A binder to this site on a DUF433 domain-containing protein from Planctomycetia had to meet several kinds of chemistry at once. Aromatic and aliphatic side chains lay among glutamates, arginines and polar loops, so covering the nonpolar surface also meant approaching charges of both signs, which are costly to remove from water without a partner.

The target sequence was: MPTKTETQYHHLEPRPGSNYRQLFLKGRRIRAAVVDEAIHGPDPFTPEEFASEYQVPLEAVREALEYVAQNRPLIEQERDHEAARLRARGLGGPTQG

The starting binder was a nanobody with the sequence: QVQLQESGGGLVQAGGSLRLSCTVSGRAFSTGAIGWFRQAAGKGREFVAAMITSTDSTYHTDSVKGRFTISKDSAKNTMYLQMNSLKPEDTAVYYCAHRLMHSVSDDPEDYENWGQGTQVTVSS

Backbone model:
């Protein structure tokens, strides 16, 4: 069985020049990991709510979730890199106000 | 549909104060983080301050720490930036922005939704 490639996703695309190598929702600044976080994180969206709120096809949301599941090492690597970058800038922990 | 709208900008003398408002529609007010950026003429967007909406944790860039305070009114779906002791170098278009990730970022690329901006001009 061939491995899945970027060409299997109709609603996802790479974003040249981005800090992220993962795929994004086509035509949007929303990377696949962000869709996954919105649906599986605190106060989650349903896929239908996300599609409605961000005006994207429901199938785009489903593709993003599948992509994350199939590419977890890359997704986790980029999440760790972002966290390290933000921590180095003093943004990794809360500020008590 | 996620929309952000800034208001409260204007002309103020150095040493004065302004309060900016960012009204957020949809679920963006209850998820992720809302941040303020500013863009002076001829420059890129610079991070100012942000709040993680679920925990109320706040973050400020060093140049505004102690002078600017970010807060929210959940009943009005509104985030505020209270700007005190304003200086001419604070002159910029101020933008509010929302990211779905539950952390703050100083990189504009990390924010998925933006308002149209409100001008703040601080005269000397």

All structures and effects on binding described here were inferred by computation, and none was observed experimentally. Residues are numbered sequentially along each chain rather than by an antibody convention. Each mutant was compared with its parent, the best design up to that point.

The first substitution, L100D, replaced a CDR3 leucine that lay against the target's V34, A38, F45, F50 and Y54. Computed binding went down sharply. The mutant could not be placed on the target with confidence, probably because a small, charged side chain was a poor match for this hydrophobic patch.

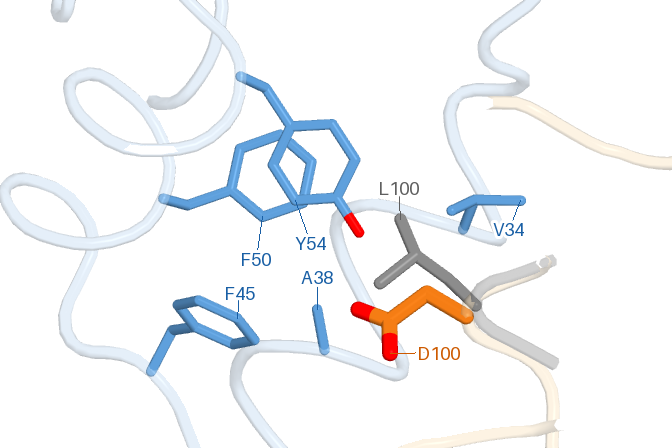
L100D among target V34, A38, F45, F50 and Y54, with the old side chain gray, the new one orange and target residues blue. Here and below, any dashes link polar atoms that lie close in one sampled model; the text goes by what most predictions agree on, which may be fewer bonds.

In CDR1, I34T altered a residue with no consistent contact with the target. The modelled interface improved, and this mutant became the parent. Threonine made no steady contact either, but binder H102 gained a hydrogen bond to target E37 and binder R27 settled against target E49, while hydrogen bonds from binder Q1 to target E53 and binder E109 to target S18 disappeared. The contacts did not clearly explain the gain, which may have been indirect.

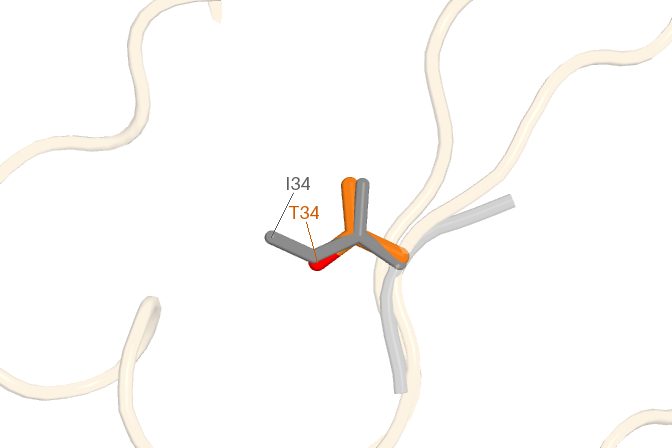
I34T, with no target residue near enough to be drawn.

R27M removed a CDR1 arginine that formed salt bridges with target D43 and E49, hydrogen-bonded to the backbone of D43 and P44, and rested on F45 and E49. The substitution was predicted to be tolerated, with no gain, and was not kept. Methionine lay along target F45, E49 and E53, with a backbone hydrogen bond to E53, which may have offset the lost polar contacts.

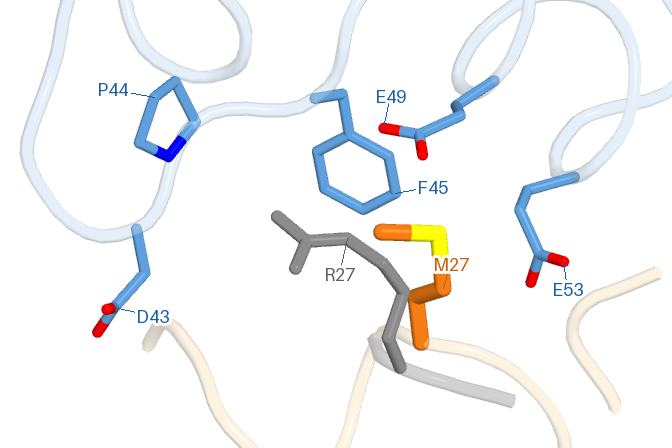
R27M beside target D43, P44, F45, E49 and E53.

The CDR3 histidine exchanged in H102R hydrogen-bonded to target E37 and pressed against both E37 and P42. Computed binding went up, and the substitution joined I34T in the parent. Arginine retained only the P42 contact, while binder Y59 gained a hydrogen bond to the backbone of target G93. Positive charge may have suited the acidic surroundings, although no new salt bridge appeared to support that reading.

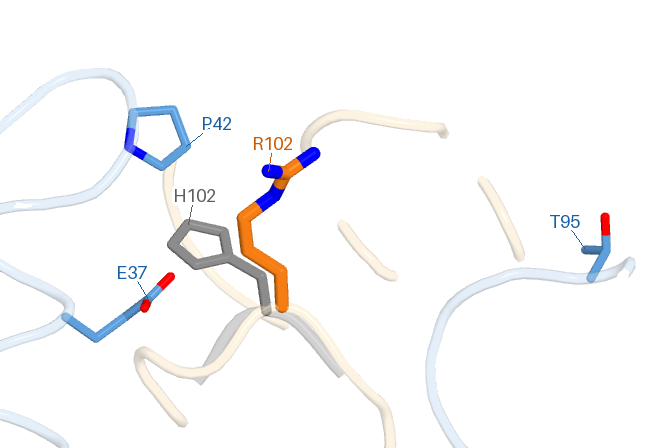
H102R with target E37, P42 and T95.

Further along CDR3, E109T shortened a glutamate that hydrogen-bonded to target S18 and N19, including the N19 backbone, and leaned on S18 and Y20. The modelled interaction got weaker. Threonine only grazed target R29, and binder D107 lost its hydrogen bond to target N19. Holding this loop appeared to require the reach and acceptor atoms of glutamate.

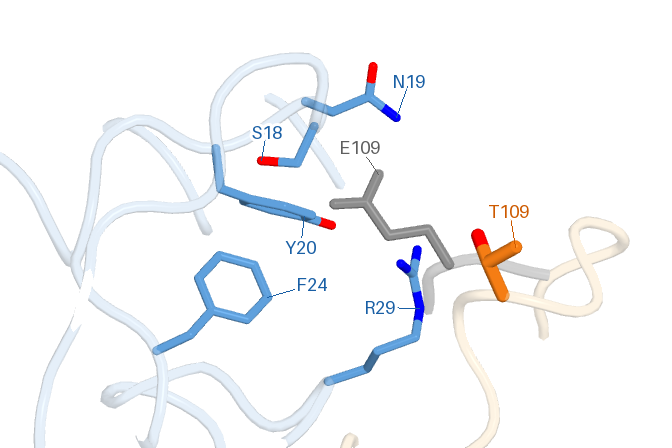
E109T near target S18, N19, Y20, F24 and R29.

S30D introduced an acid in CDR1, where serine had made only glancing contact with target D43. Computed binding was essentially unchanged, and the parent was retained. Aspartate was just as peripheral, so water probably screened any repulsion between the acids.

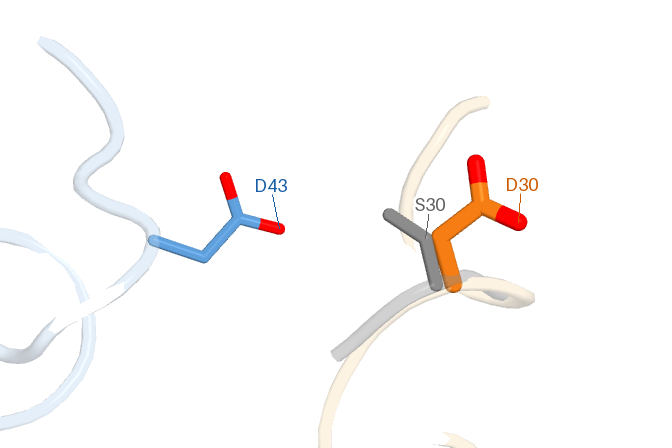
S30D next to target D43.

With M101G, CDR3 gave up a side chain that had rested on target V34 and E37. The modelled interface deteriorated severely. Glycine scarcely reached either residue, the binder shifted on the target, and the backbone hydrogen bond between binder V2 and target E53 was lost. Missing side-chain contact was a likely cause, perhaps compounded by greater loop flexibility.

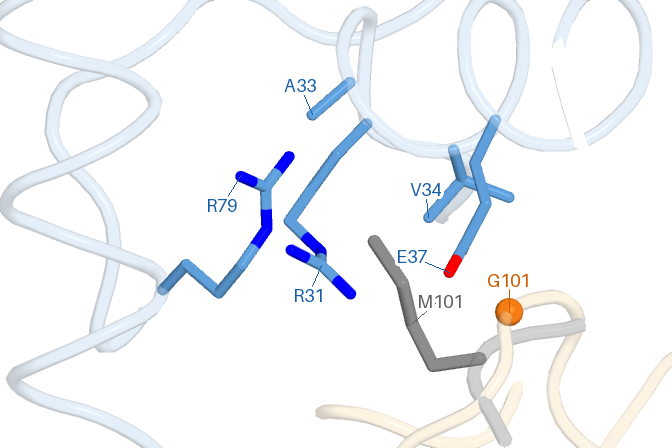
M101G with target R31, A33, V34, E37 and R79.

D107R reversed the charge of a CDR3 residue that hydrogen-bonded to target N19. This mutant was expected to bind about as well as the parent and was not carried forward. Arginine lay against target N19 and R85 and formed a salt bridge with E82. That gain was plausibly cancelled by repulsion from R85, which also lost its salt bridge with binder D110.

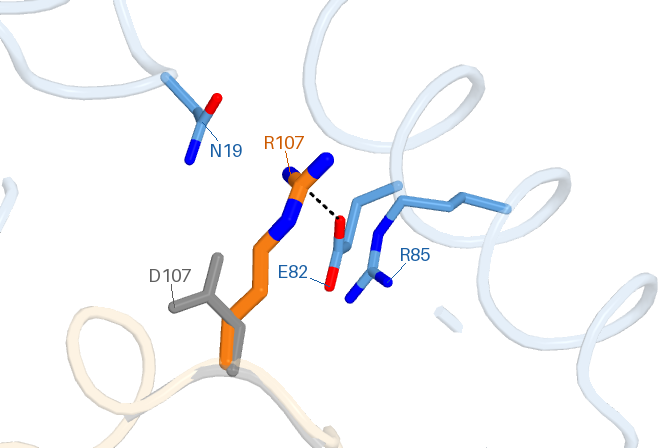
D107R among target N19, E82 and R85.

Another charge reversal, E109R, replaced the glutamate that engaged target S18, N19 and Y20. It was predicted to be highly damaging. Arginine merely brushed target G17 and N19, and binder D107 again lost its bond to N19. As with threonine, the hydrogen bonds to the loop were gone, and the larger penalty may have come from placing a bulky cation where an acceptor had fitted.

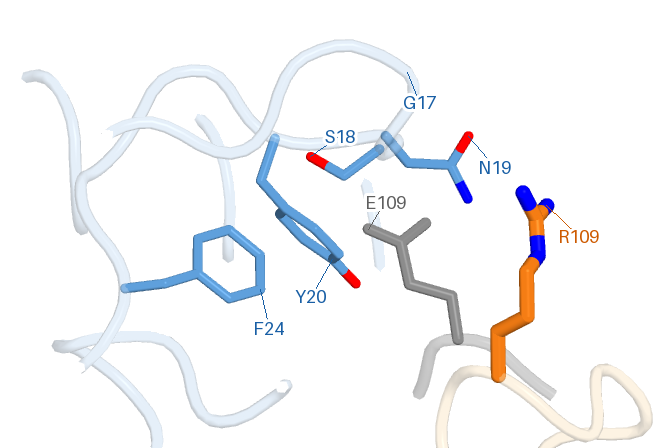
E109R beside target G17, S18, N19, Y20 and F24.

S105D changed a small CDR3 residue that sat against target L86. Computed binding went down. Aspartate preserved that contact and formed a salt bridge with target R85, but it also approached the negative charge of target E82, and binder D110 lost its hydrogen bond to target Y20. Repulsion and disturbed neighbours seemed to outweigh the new ion pair.

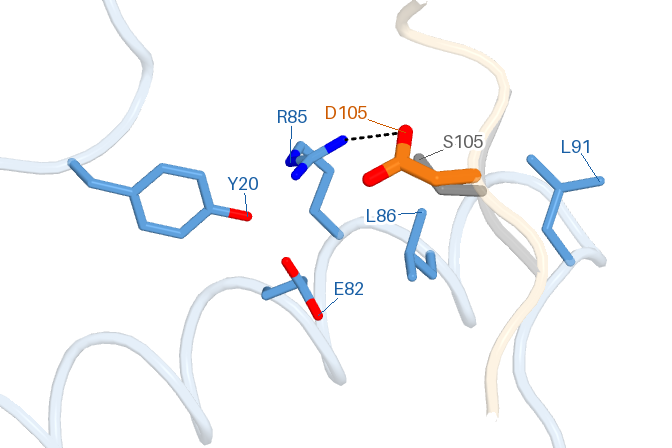
S105D with target Y20, E82, R85, L86 and L91.

At the same position, S105F put an aromatic ring in place of the serine touching target L86. The modelled interaction got much weaker. Phenylalanine contacted target R85 and L86, but binder D110 lost its salt bridge with R85, and binder E112 parted from target V34. Taken with the aspartate result, this suggested that larger side chains here disrupted the surrounding contacts.

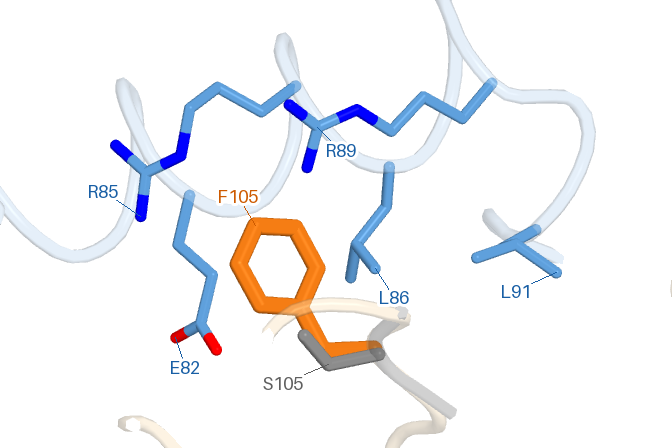
S105F with target E82, R85, L86, R89 and L91.

The CDR3 aspartate replaced in D110I hydrogen-bonded to target Y20 and paired with R85, while lying close to the like charge of E82. The mutant was expected to be a far weaker binder. Isoleucine fitted against target Y20 and E82 but could make neither polar interaction. Those bonds were apparently worth much more than any relief from repulsion.

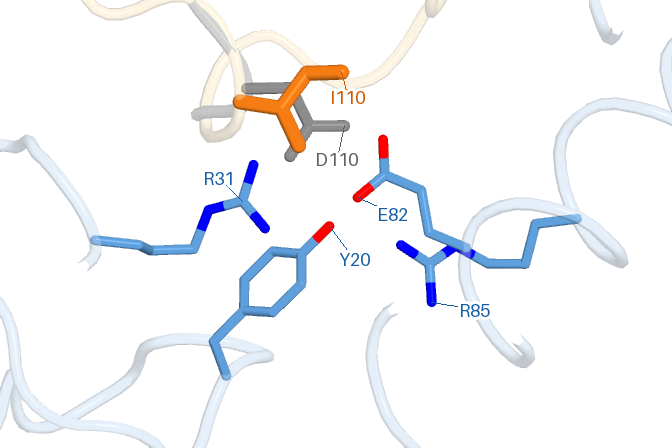
D110I among target Y20, R31, E82 and R85.

V104Q lengthened a CDR3 residue whose main chain hydrogen-bonded to that of target G92. The modelled interface deteriorated. Glutamine touched G92 and bonded to its backbone through the side chain instead, while binder Y59 lost its contacts with target L91 and G93. The longer, more flexible residue may have unsettled the fit of this target loop.

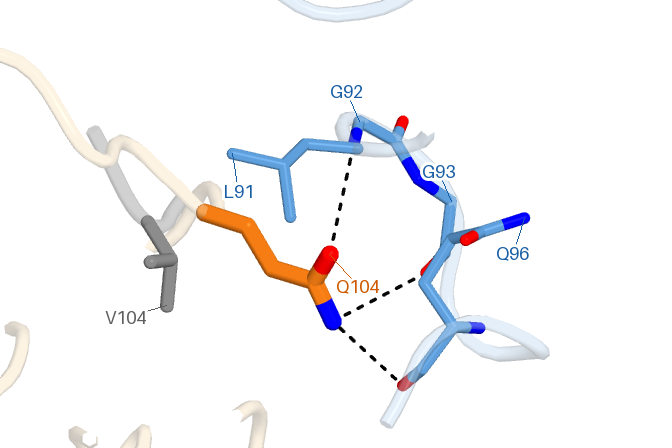
V104Q near target L91, G92, G93 and Q96.

R99W exchanged a CDR3 arginine that formed a salt bridge with target E82 despite the nearby positive charge of target R31. Computed binding went down steeply. Tryptophan lay against target E82 and L86, and contacts from binder D110 to target Y20 and binder E112 to target V34 were lost. The ring probably covered E82 without compensating its charge and crowded the rest of the loop.

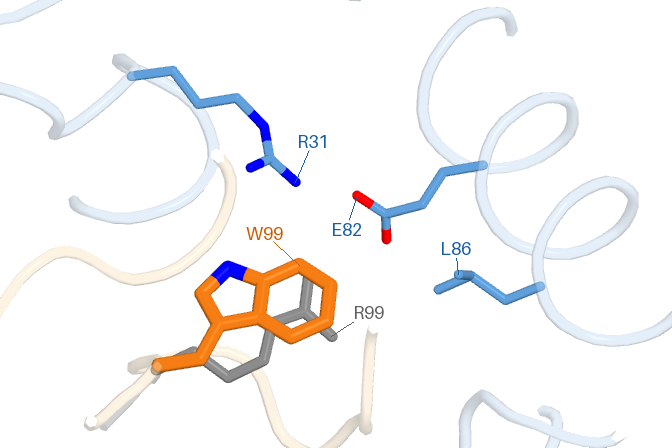
R99W with target R31, E82 and L86.

M101A left a methyl group where methionine had spanned target V34 and E37. The substitution was predicted to be strongly damaging. Alanine made only marginal contact with E37, and a new salt bridge between binder E109 and target R29 did not make up the loss. Because alanine lacks the unusual flexibility of glycine, insufficient reach was the simplest explanation for both results.

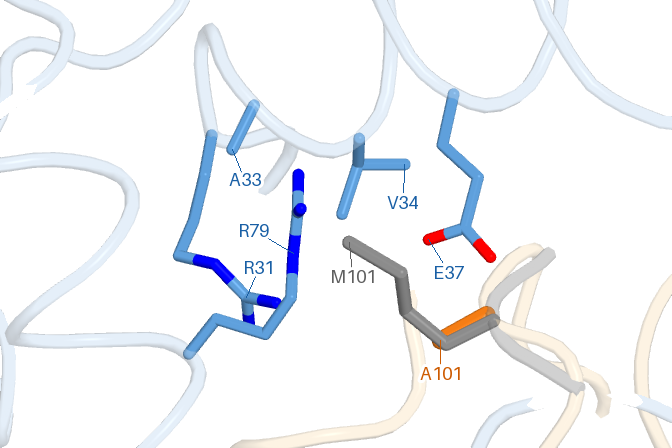
M101A with target R31, A33, V34, E37 and R79.

Near the end of CDR3, N113Y enlarged a residue that only skimmed target Y54. The modelled interaction became far weaker. Tyrosine did settle against Y54, but binder V2 lost its backbone hydrogen bond and packing with target E53, and binder E112 left target V34. Making room for the ring seemed to displace more useful contacts.

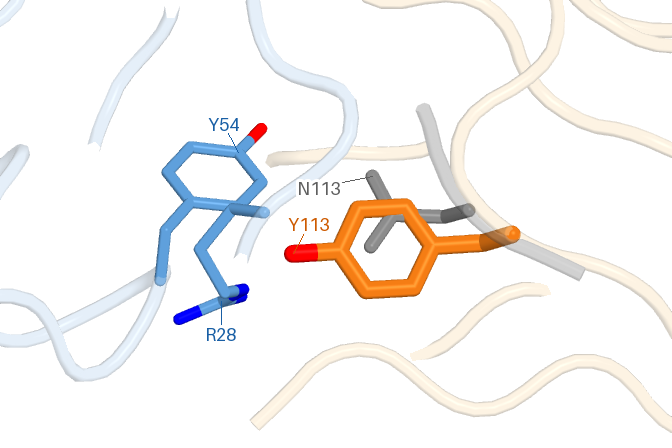
N113Y beside target R28 and Y54.

M101R replaced the methionine lying on target V34 and E37 with a long, positively charged side chain. The modelled interface improved, and this mutant, which also carried I34T and H102R, became the parent. Arginine formed salt bridges with target E37 and E82 and rested against E82. These attractions presumably outweighed its proximity to target R31 and R79, and they relied on a reach that glycine and alanine had lacked.

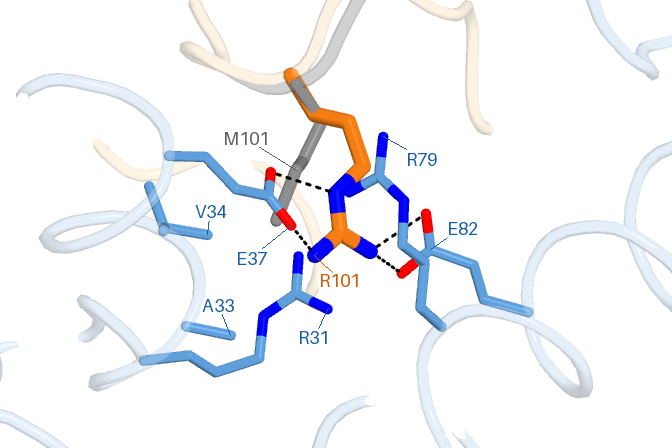
M101R among target R31, A33, V34, E37, R79 and E82.

In CDR2, Y59R changed a tyrosine that leaned on target L91. Computed binding stayed about level, so tyrosine was retained. Arginine kept the L91 contact and added a hydrogen bond to the backbone of target G90, its aliphatic stem probably standing in for the ring.

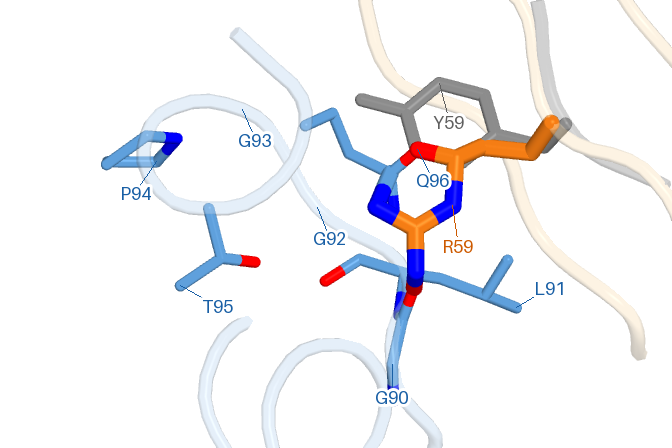
Y59R alongside the target segment from G90 to Q96.

G26K added a side chain in CDR1, where glycine had been in faint contact with target E53. The substitution was predicted to be tolerated but offered no advantage, and it was not adopted. Lysine found no stable partner and probably remained in water. Contacts gained elsewhere, including a salt bridge between binder E112 and target R31, brought no evident net benefit.

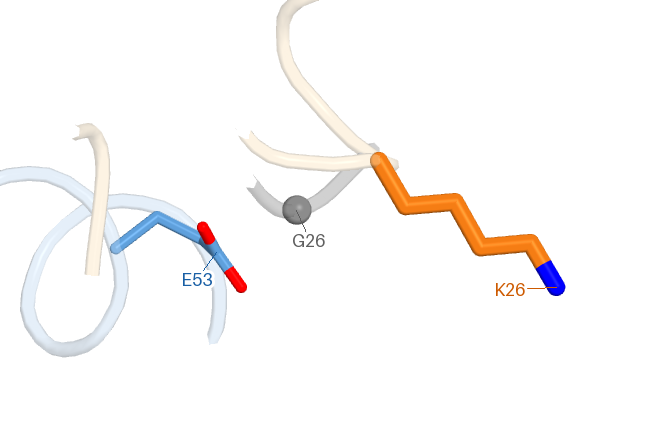
G26K next to target E53.

The best design overall combined I34T, M101R and H102R. Its interface was modelled with confidence, and it was expected to be a much stronger binder than the starting nanobody.

Its sequence was: QVQLQESGGGLVQAGGSLRLSCTVSGRAFSTGATGWFRQAAGKGREFVAAMITSTDSTYHTDSVKGRFTISKDSAKNTMYLQMNSLKPEDTAVYYCAHRLRRSVSDDPEDYENWGQGTQVTVSS

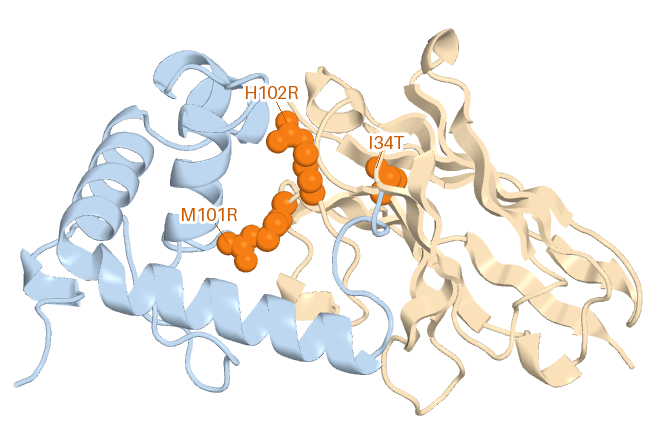
The whole final complex, with the target pale blue, the binder pale orange and the side chains changed by I34T, M101R and H102R as orange spheres.

The predictions favored an interface carried mainly by CDR3, with each side chain matched to its own part of the target. Binder position 100 called for a hydrophobic residue such as leucine against target V34, F45, F50 and Y54. On either side, long cationic residues were preferred, with binder R99 paired with target E82 and binder R101 reaching both E37 and E82. Later in the loop the preference turned to acids, as binder E109 hydrogen-bonded to target S18 and N19, and binder D110 engaged target Y20 and R85. Binder D106 also paired with target R85 and R89, although its contribution was never tested. Arginine at binder position 102 and threonine at position 34 were favored for less clear reasons, whereas positions 26, 27, 30, 59 and 107 accepted the substitutions tried without benefit.

The same predictions argued against putting an acid into the hydrophobic patch, shortening binder residue 101, replacing the glutamate at 109, or trading the charges at 99 and 110 for hydrophobic bulk. They also disfavored enlarging binder V104, S105 or N113, where each local gain in contact came with losses elsewhere in the interface.